The target is a HicB-like antitoxin of toxin-antitoxin system domain-containing protein from Veillonellaceae.

Target sequence: MRYIYPAIFTYKRNQGVYVADFPDIAGCSANGKSMEEAMNSARLALCRMLLELEEKSEFFPPPSDSTLLRLKNRGCTICMVVADTAVTRLEREQRMKEASLWNQTKEKAGYSKKLSRVFEFKI

Starting minibinder sequence: DPKAAKRLWRLIKRIHRRLMKKLKKINREKKENFSNIFKNLEKVYKKWEKKAKKGEKGAKKETKKILKKLKSFLKYSISLLKELA

The predicted pose of the binder on its target:
Amino acid sequence: MRYIYPAIFTYKRNQGVYVADFPDIAGCSANGKSMEEAMNSARLALCRMLLELEEKSEFFPPPSDSTLLRLKNRGCTICMVVADTAVTRLEREQRMKEASLWNQTKEKAGYSKKLSRVFEFKI
Amino acid sequence: DPKAAKRLWRLIKRIHRRLMKKLKKINREKKENFSNIFKNLEKVYKKWEKKAKKGEKGAKKETKKILKKLKSFLKYSISLLKELA
Repeated sequence: MRYIYPAIFTYKRNQGVYVADFPDIAGCSANGKSMEEAMNSARLALCRMLLELEEKSEFFPPPSDSTLLRLKNRGCTICMVVADTAVTRLEREQRMKEASLWNQTKEKAGYSKKLSRVFEFKI
Repeated sequence: DPKAAKRLWRLIKRIHRRLMKKLKKINREKKENFSNIFKNLEKVYKKWEKKAKKGEKGAKKETKKILKKLKSFLKYSISLLKELA
């Protein structure tokens, strides 16, 4: 499903990065060297967290009012972040298929290495 | 109190229907987001309801948790209604 949550973007001068925090989703944060990188990383982080909550049938904390967040965080940029857990699930399923194929290749390679070790051992 | 959780859930369902009608014409993104978060709350409530029917241990702690979640969603719903007023 598609969800929208506000994120608070803070520029950290000493690190030269933007840090994104989601006030409504505990433990959900991201960063990037540019606003664009931080936004993309924030979207990915939100997607992963919400997909986990969705799959576990866990409570989704309601989104904070962005107007109130702007008032409380004057030195920060407040952006609404869109997360689509259906897309995130499809991407995860594709990675699982690729990992399965990779494991099959490694098993064939491992079997060949096992035969090679047996041959070396006899010699 | 399990009865309080059931009463609060019924109230939330009535508010949900009212908000879905009001948001449909004015703000598609807020309507979609509200609907999707409500669907997840419904799953959480039904999971609690099944445990409450079976009389599982820890029911008092779980009832306290579901009441907090229902109240949090109610606050969100009221905030959306105020924006539309």

All structures here are models, and the effects on binding are computed estimates that have not been tested experimentally.

The first variant, Lys69→Leu in binder helix 3, is predicted to destabilize the complex relative to the starting design. Leucine packs against target Phe59 as lysine does, while binder Asn40 loses its hydrogen bond to target Tyr3. The contacts give no clear reason for the decline, and the starting design remains the reference, the best design so far.

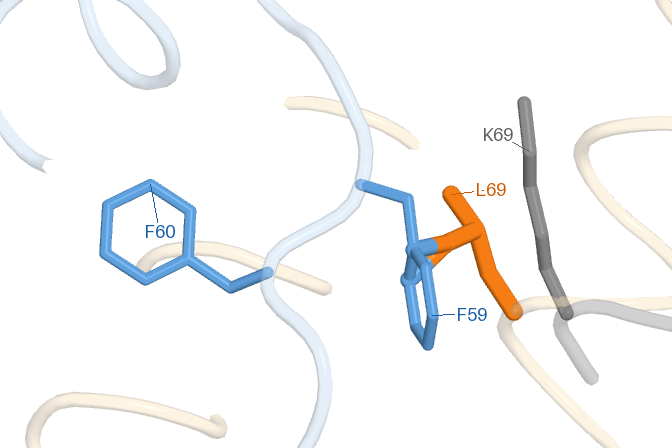
Lys69→Leu beside target Phe59 and Phe60, with the old side chain in gray, the new one in orange and target residues in blue. Dashes in these pictures mark polar contacts in a single prediction; the description keeps to bonds found in a majority of the models.

With Ile37→His in helix 2, the modelled interface improves. Isoleucine touches only target Pro63, whereas histidine also reaches target Tyr3 and Tyr5. Binder Asn40 exchanges its hydrogen bond to Tyr3 for bonds to the backbone of target Glu58 and Phe60, and now packs against Phe59. Binder Asn33 and Val44 lose contact with Tyr3 and Glu58, respectively. The flat, polar ring plausibly suits the tyrosines and helps seat the helix against the target loop. This variant becomes the reference.

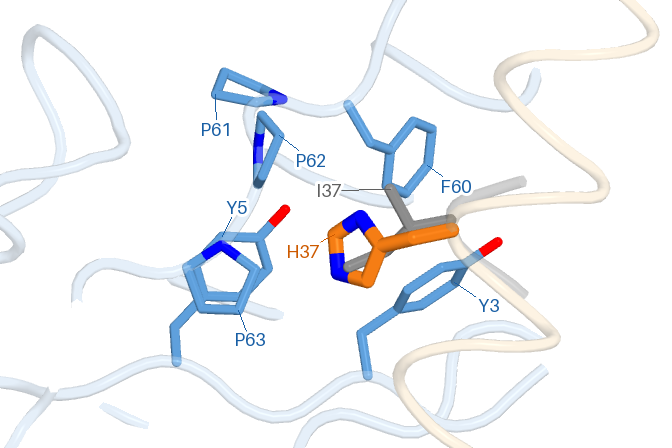
Ile37→His with target Tyr3, Tyr5 and the Phe60–Pro63 segment.

Arg18→Lys in helix 1 leaves predicted binding essentially unchanged. Neither side chain makes a persistent contact with the target, and the positive charge is conserved. The reference keeps Arg18.

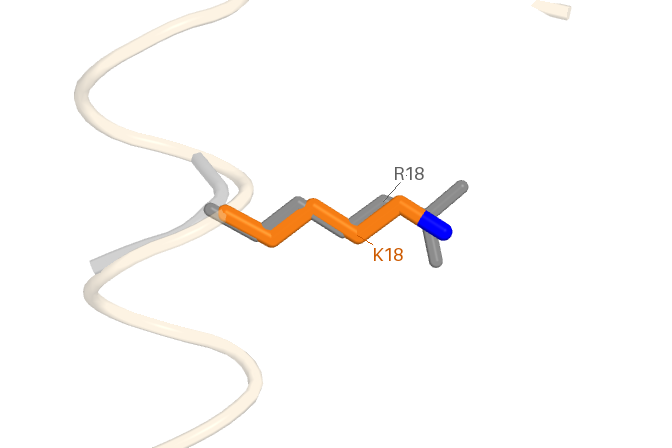
Arg18→Lys, with no target residue near enough to be drawn.

The variant combining Lys47→Asp in helix 2 with Ser79→Arg in helix 3 outperforms the reference in silico. Lys47 has no lasting target contact, and aspartate only grazes target Ser57. Ser79 just brushes target Asp65, but the longer arginine packs against it and hydrogen-bonds to the backbone of target Pro63. A positive side chain beside an acidic residue is a reasonable source of the gain, although neither edit is tested alone. Both enter the reference.

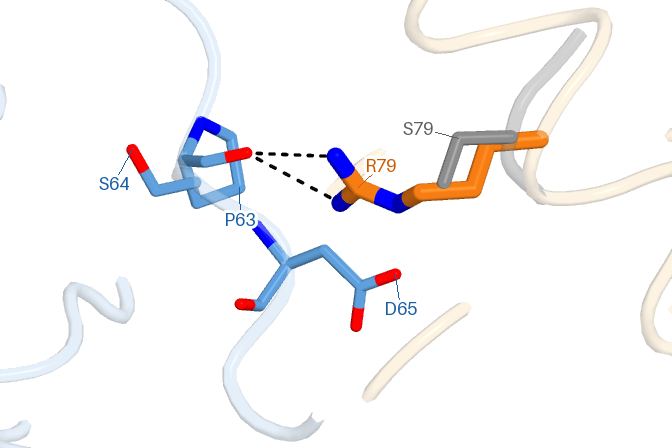
Ser79→Arg with target Pro63, Ser64 and Asp65.

Asn40→Thr in helix 2, together with Tyr76→Phe in helix 3, is predicted to diminish binding sharply. In the reference, Asn40 hydrogen-bonds to the backbone of target Glu58 and Phe60, and Tyr76 rests on target Pro62 and Pro63. The variant cannot be placed reliably on the target, so its contacts are unknown. Threonine lacks the amide and reach of asparagine, and phenylalanine lacks the tyrosine hydroxyl. Either edit or both could be responsible, and neither is kept.

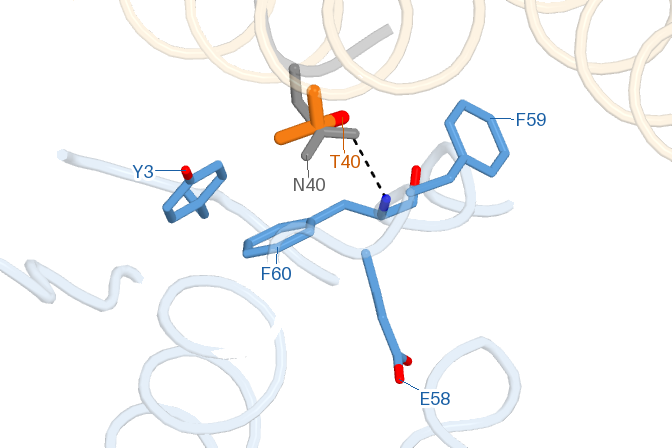
Asn40→Thr with target Tyr3, Glu58, Phe59 and Phe60.

The modelled interface deteriorates with Asn33→Leu in helix 2. Asparagine packs against target Ile4 and hydrogen-bonds to its backbone. Leucine touches both Tyr3 and Ile4 but cannot form that bond. Elsewhere, binder Glu29 gains a salt bridge to target Arg2, and a contact that binder His37 makes with target Phe60 in the current reference disappears. This strand probably needs a polar partner more than additional hydrophobic packing, and Asn33 stays.

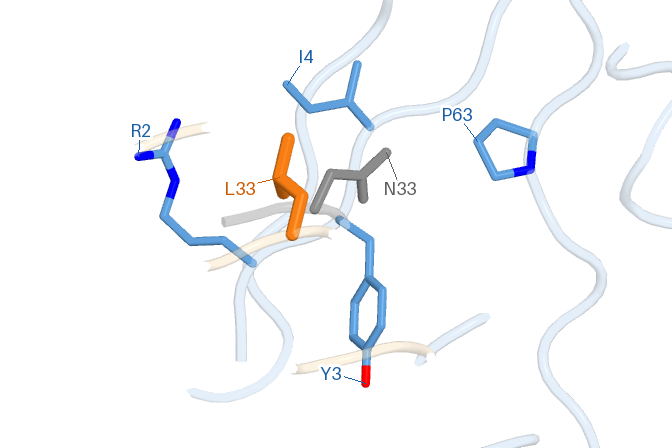
Asn33→Leu with target Arg2, Tyr3, Ile4 and Pro63.

Lys69→Arg performs on a par with the reference in silico. Arginine preserves the packing on target Phe59 and adds a salt bridge to target Glu58. The extra ion pair brings no evident benefit, perhaps because water competes for both charges. The edit is not adopted.

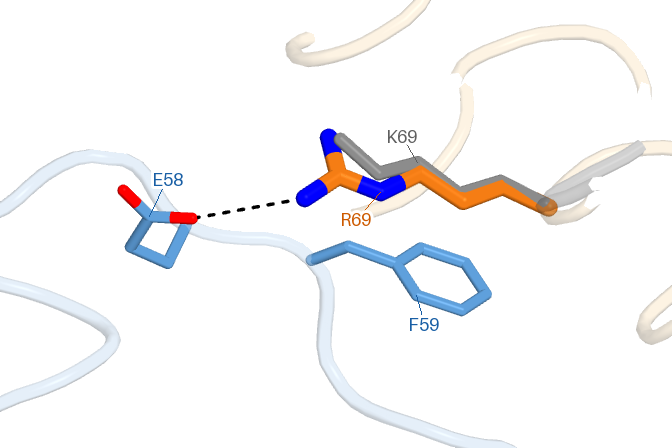
Lys69→Arg with target Glu58 and Phe59.

Tyr76→Ile is predicted to destabilize the complex severely. The tyrosine ring lies against target Pro62 and Pro63, whereas the isoleucine variant has no dependable binding orientation. Aromatic faces pair well with proline rings, and a shorter, branched side chain is unlikely to reproduce that fit. Position 76 is therefore sensitive on its own, though this does not settle whether phenylalanine would be tolerated. Tyr76 is retained.

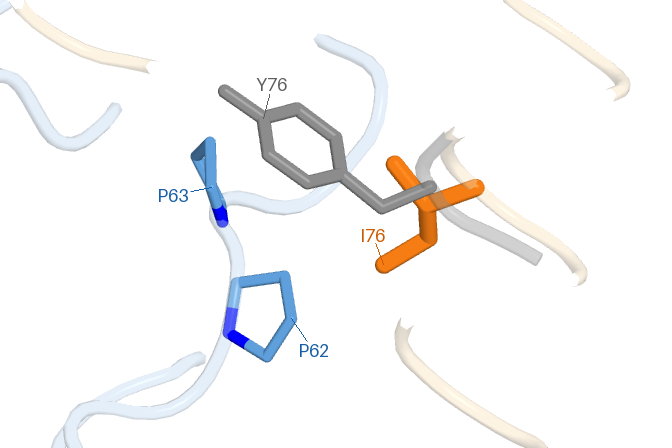
Tyr76→Ile, laid onto the earlier design's pose, with target Pro62 and Pro63.

For Ile66→Met in helix 3, the modelled interface is neither better nor worse. One hydrophobic side chain replaces another, and neither engages the target consistently. The reference is unchanged.

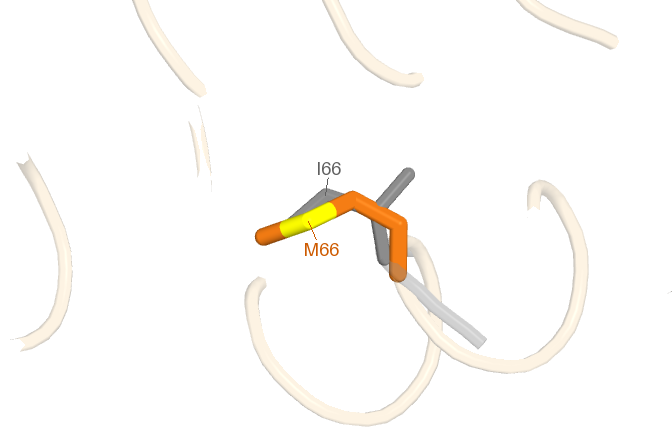
Ile66→Met, with no target residue within drawing range.

Lys69→Ala has no appreciable effect on predicted binding. Even alanine touches target Phe59. Binder Ser72 now meets that ring too, binder Val44 regains target Glu58, and binder His37 loses target Phe60. Neither the length nor the charge of lysine appears essential, but with no gain, Lys69 remains.

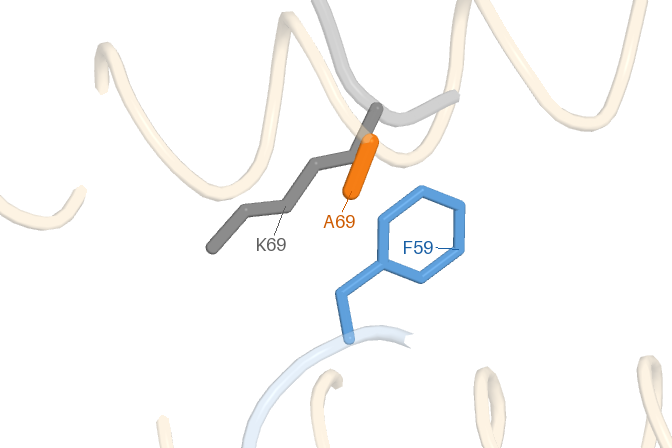
Lys69→Ala beside target Phe59.

Leu41→Ile in helix 2 matches the reference in silico. Both isomers pack against target Phe59, and the only loss is the contact between binder His37 and target Phe60. The aromatic ring seems to accept either aliphatic shape, and the edit is set aside.

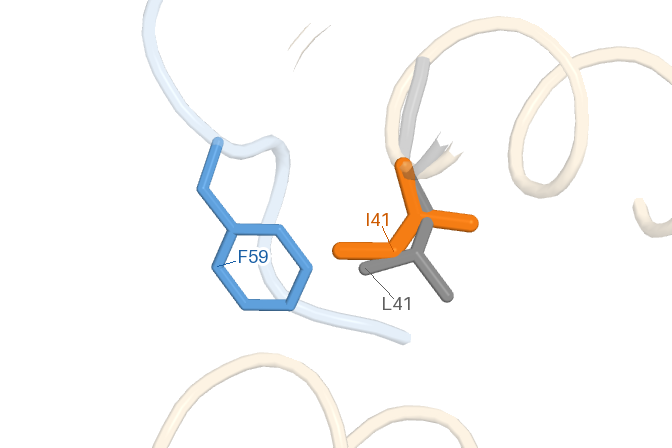
Leu41→Ile beside target Phe59.

With Leu41→Tyr, the predicted stability of the complex also holds level. Tyrosine keeps the contact with target Phe59, extends to Phe60 and hydrogen-bonds to its backbone. Binder Val44 gains target Ser57 and Glu58, and binder Ile66 reaches Phe59. Against this, binder Glu32, His37 and Asn40 lose their packing on target Arg2, Phe60 and Phe59, respectively. The larger ring appears to redistribute contacts with no net benefit, so Leu41 stays.

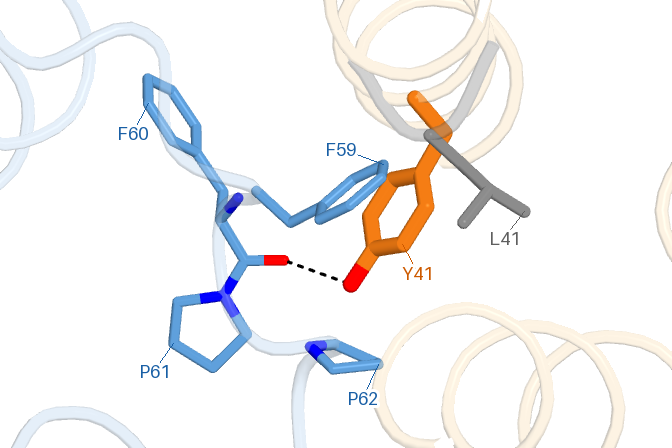
Leu41→Tyr with target Phe59, Phe60, Pro61 and Pro62.

Lys69→Leu, now made on the current reference, again underperforms in silico. Packing on target Phe59 persists, and binder His37 loses target Phe60. That loss also occurs in neutral variants, so it does not account for the result. Because alanine is tolerated, the drawback seems to lie with leucine itself rather than with the missing charge. The edit is rejected.

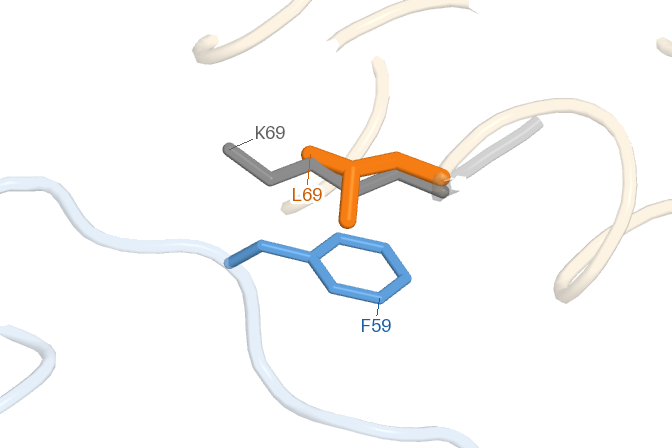
Lys69→Leu beside target Phe59.

Glu29→Leu in helix 2 is predicted to diminish binding substantially. Both residues pack against target Ile4, and no other contact changes, leaving the large penalty unexplained. Glutamate may offer a favorable charge near target Arg2, with which it forms a salt bridge in the Asn33→Leu variant, but this is conjecture. The reference keeps Glu29.

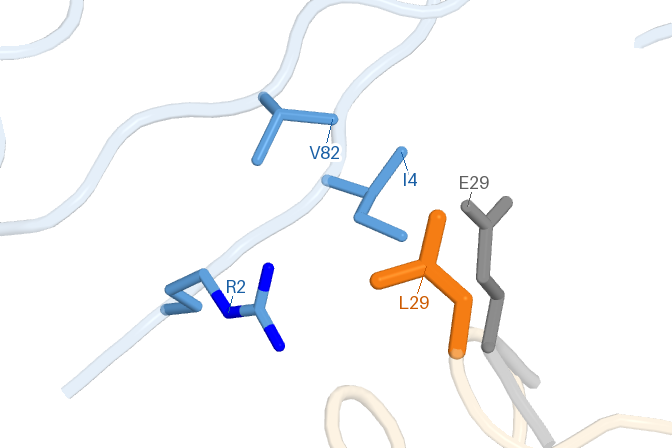
Glu29→Leu with target Arg2, Ile4 and Val82.

The charge reversal Lys69→Glu leaves the modelled interface about as good as before. Glutamate still packs against target Phe59, which binder Ser72 also touches. This supports the inference that the position needs no particular charge, despite the nearby target Glu58. The edit is not carried forward.

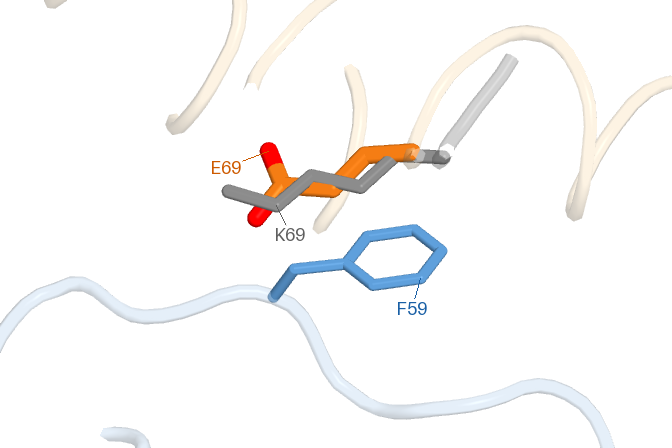
Lys69→Glu beside target Phe59.

Ile26→Lys, in the binder loop preceding helix 2, is predicted to boost binding. Neither residue contacts the target in a sustained way, and binder His37 loses target Phe60, so the contacts do not explain the gain. A polar residue may suit the loop better and act indirectly through the binder's conformation. This variant becomes the reference.

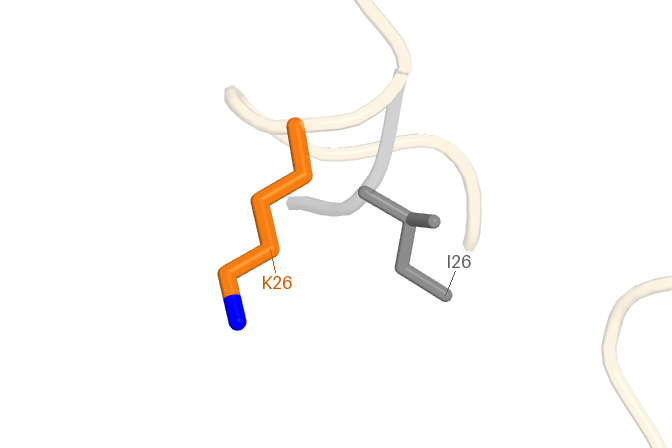
Ile26→Lys, with the old binder laid onto the new pose and no target residue near enough to be drawn.

The best design overall carries Ile26→Lys, Ile37→His, Lys47→Asp and Ser79→Arg. It far outperforms the starting design in silico, and its interface is modelled with confidence.

Final sequence: DPKAAKRLWRLIKRIHRRLMKKLKKKNREKKENFSNHFKNLEKVYKDWEKKAKKGEKGAKKETKKILKKLKSFLKYSIRLLKELA

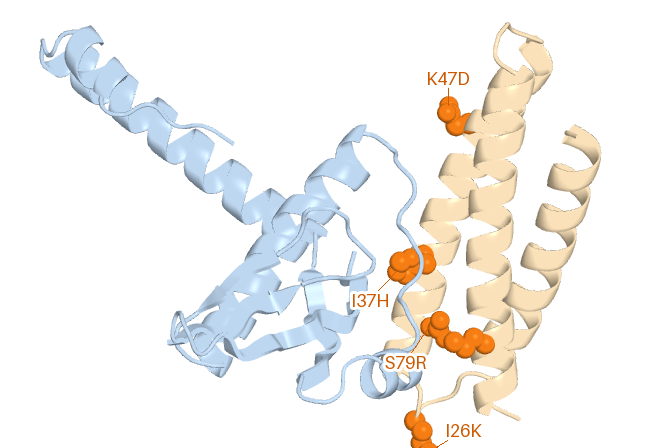
The final complex, with the target in pale blue, the binder in pale orange and the side chains that differ from the start as orange spheres.

The predictions favor a binder whose helices 2 and 3 engage the target's N-terminal segment, Met1–Tyr5, and its Ser57–Asp65 loop. Polar side chains that bond to the target backbone recur across the site: binder Asn33 to Ile4, Asn36 to Arg2, Asn40 to Glu58 and Phe60, and Arg79 to Pro63. Of these, Asn33 is supported by a single edit, Asn40 and Arg79 only by paired edits, and Asn36 is never varied. Rings are favored against the target's tyrosines and prolines, with binder His37 on Tyr3, Tyr5 and Pro63, and binder Tyr76 on Pro62 and Pro63. Glutamate is preferred to leucine at binder position 29, beside target Ile4.

The region around target Phe59 is more permissive in the models. Binder position 41 accepts leucine, isoleucine or tyrosine, and position 69 accepts lysine, arginine, alanine or glutamate. Away from the interface, lysine is favored over isoleucine at position 26, while binder Glu83 remains an untested like charge near target Asp65. The predictions argue against leucine at binder positions 29, 33 and 69, isoleucine at 76, and the combination of Thr40 with Phe76.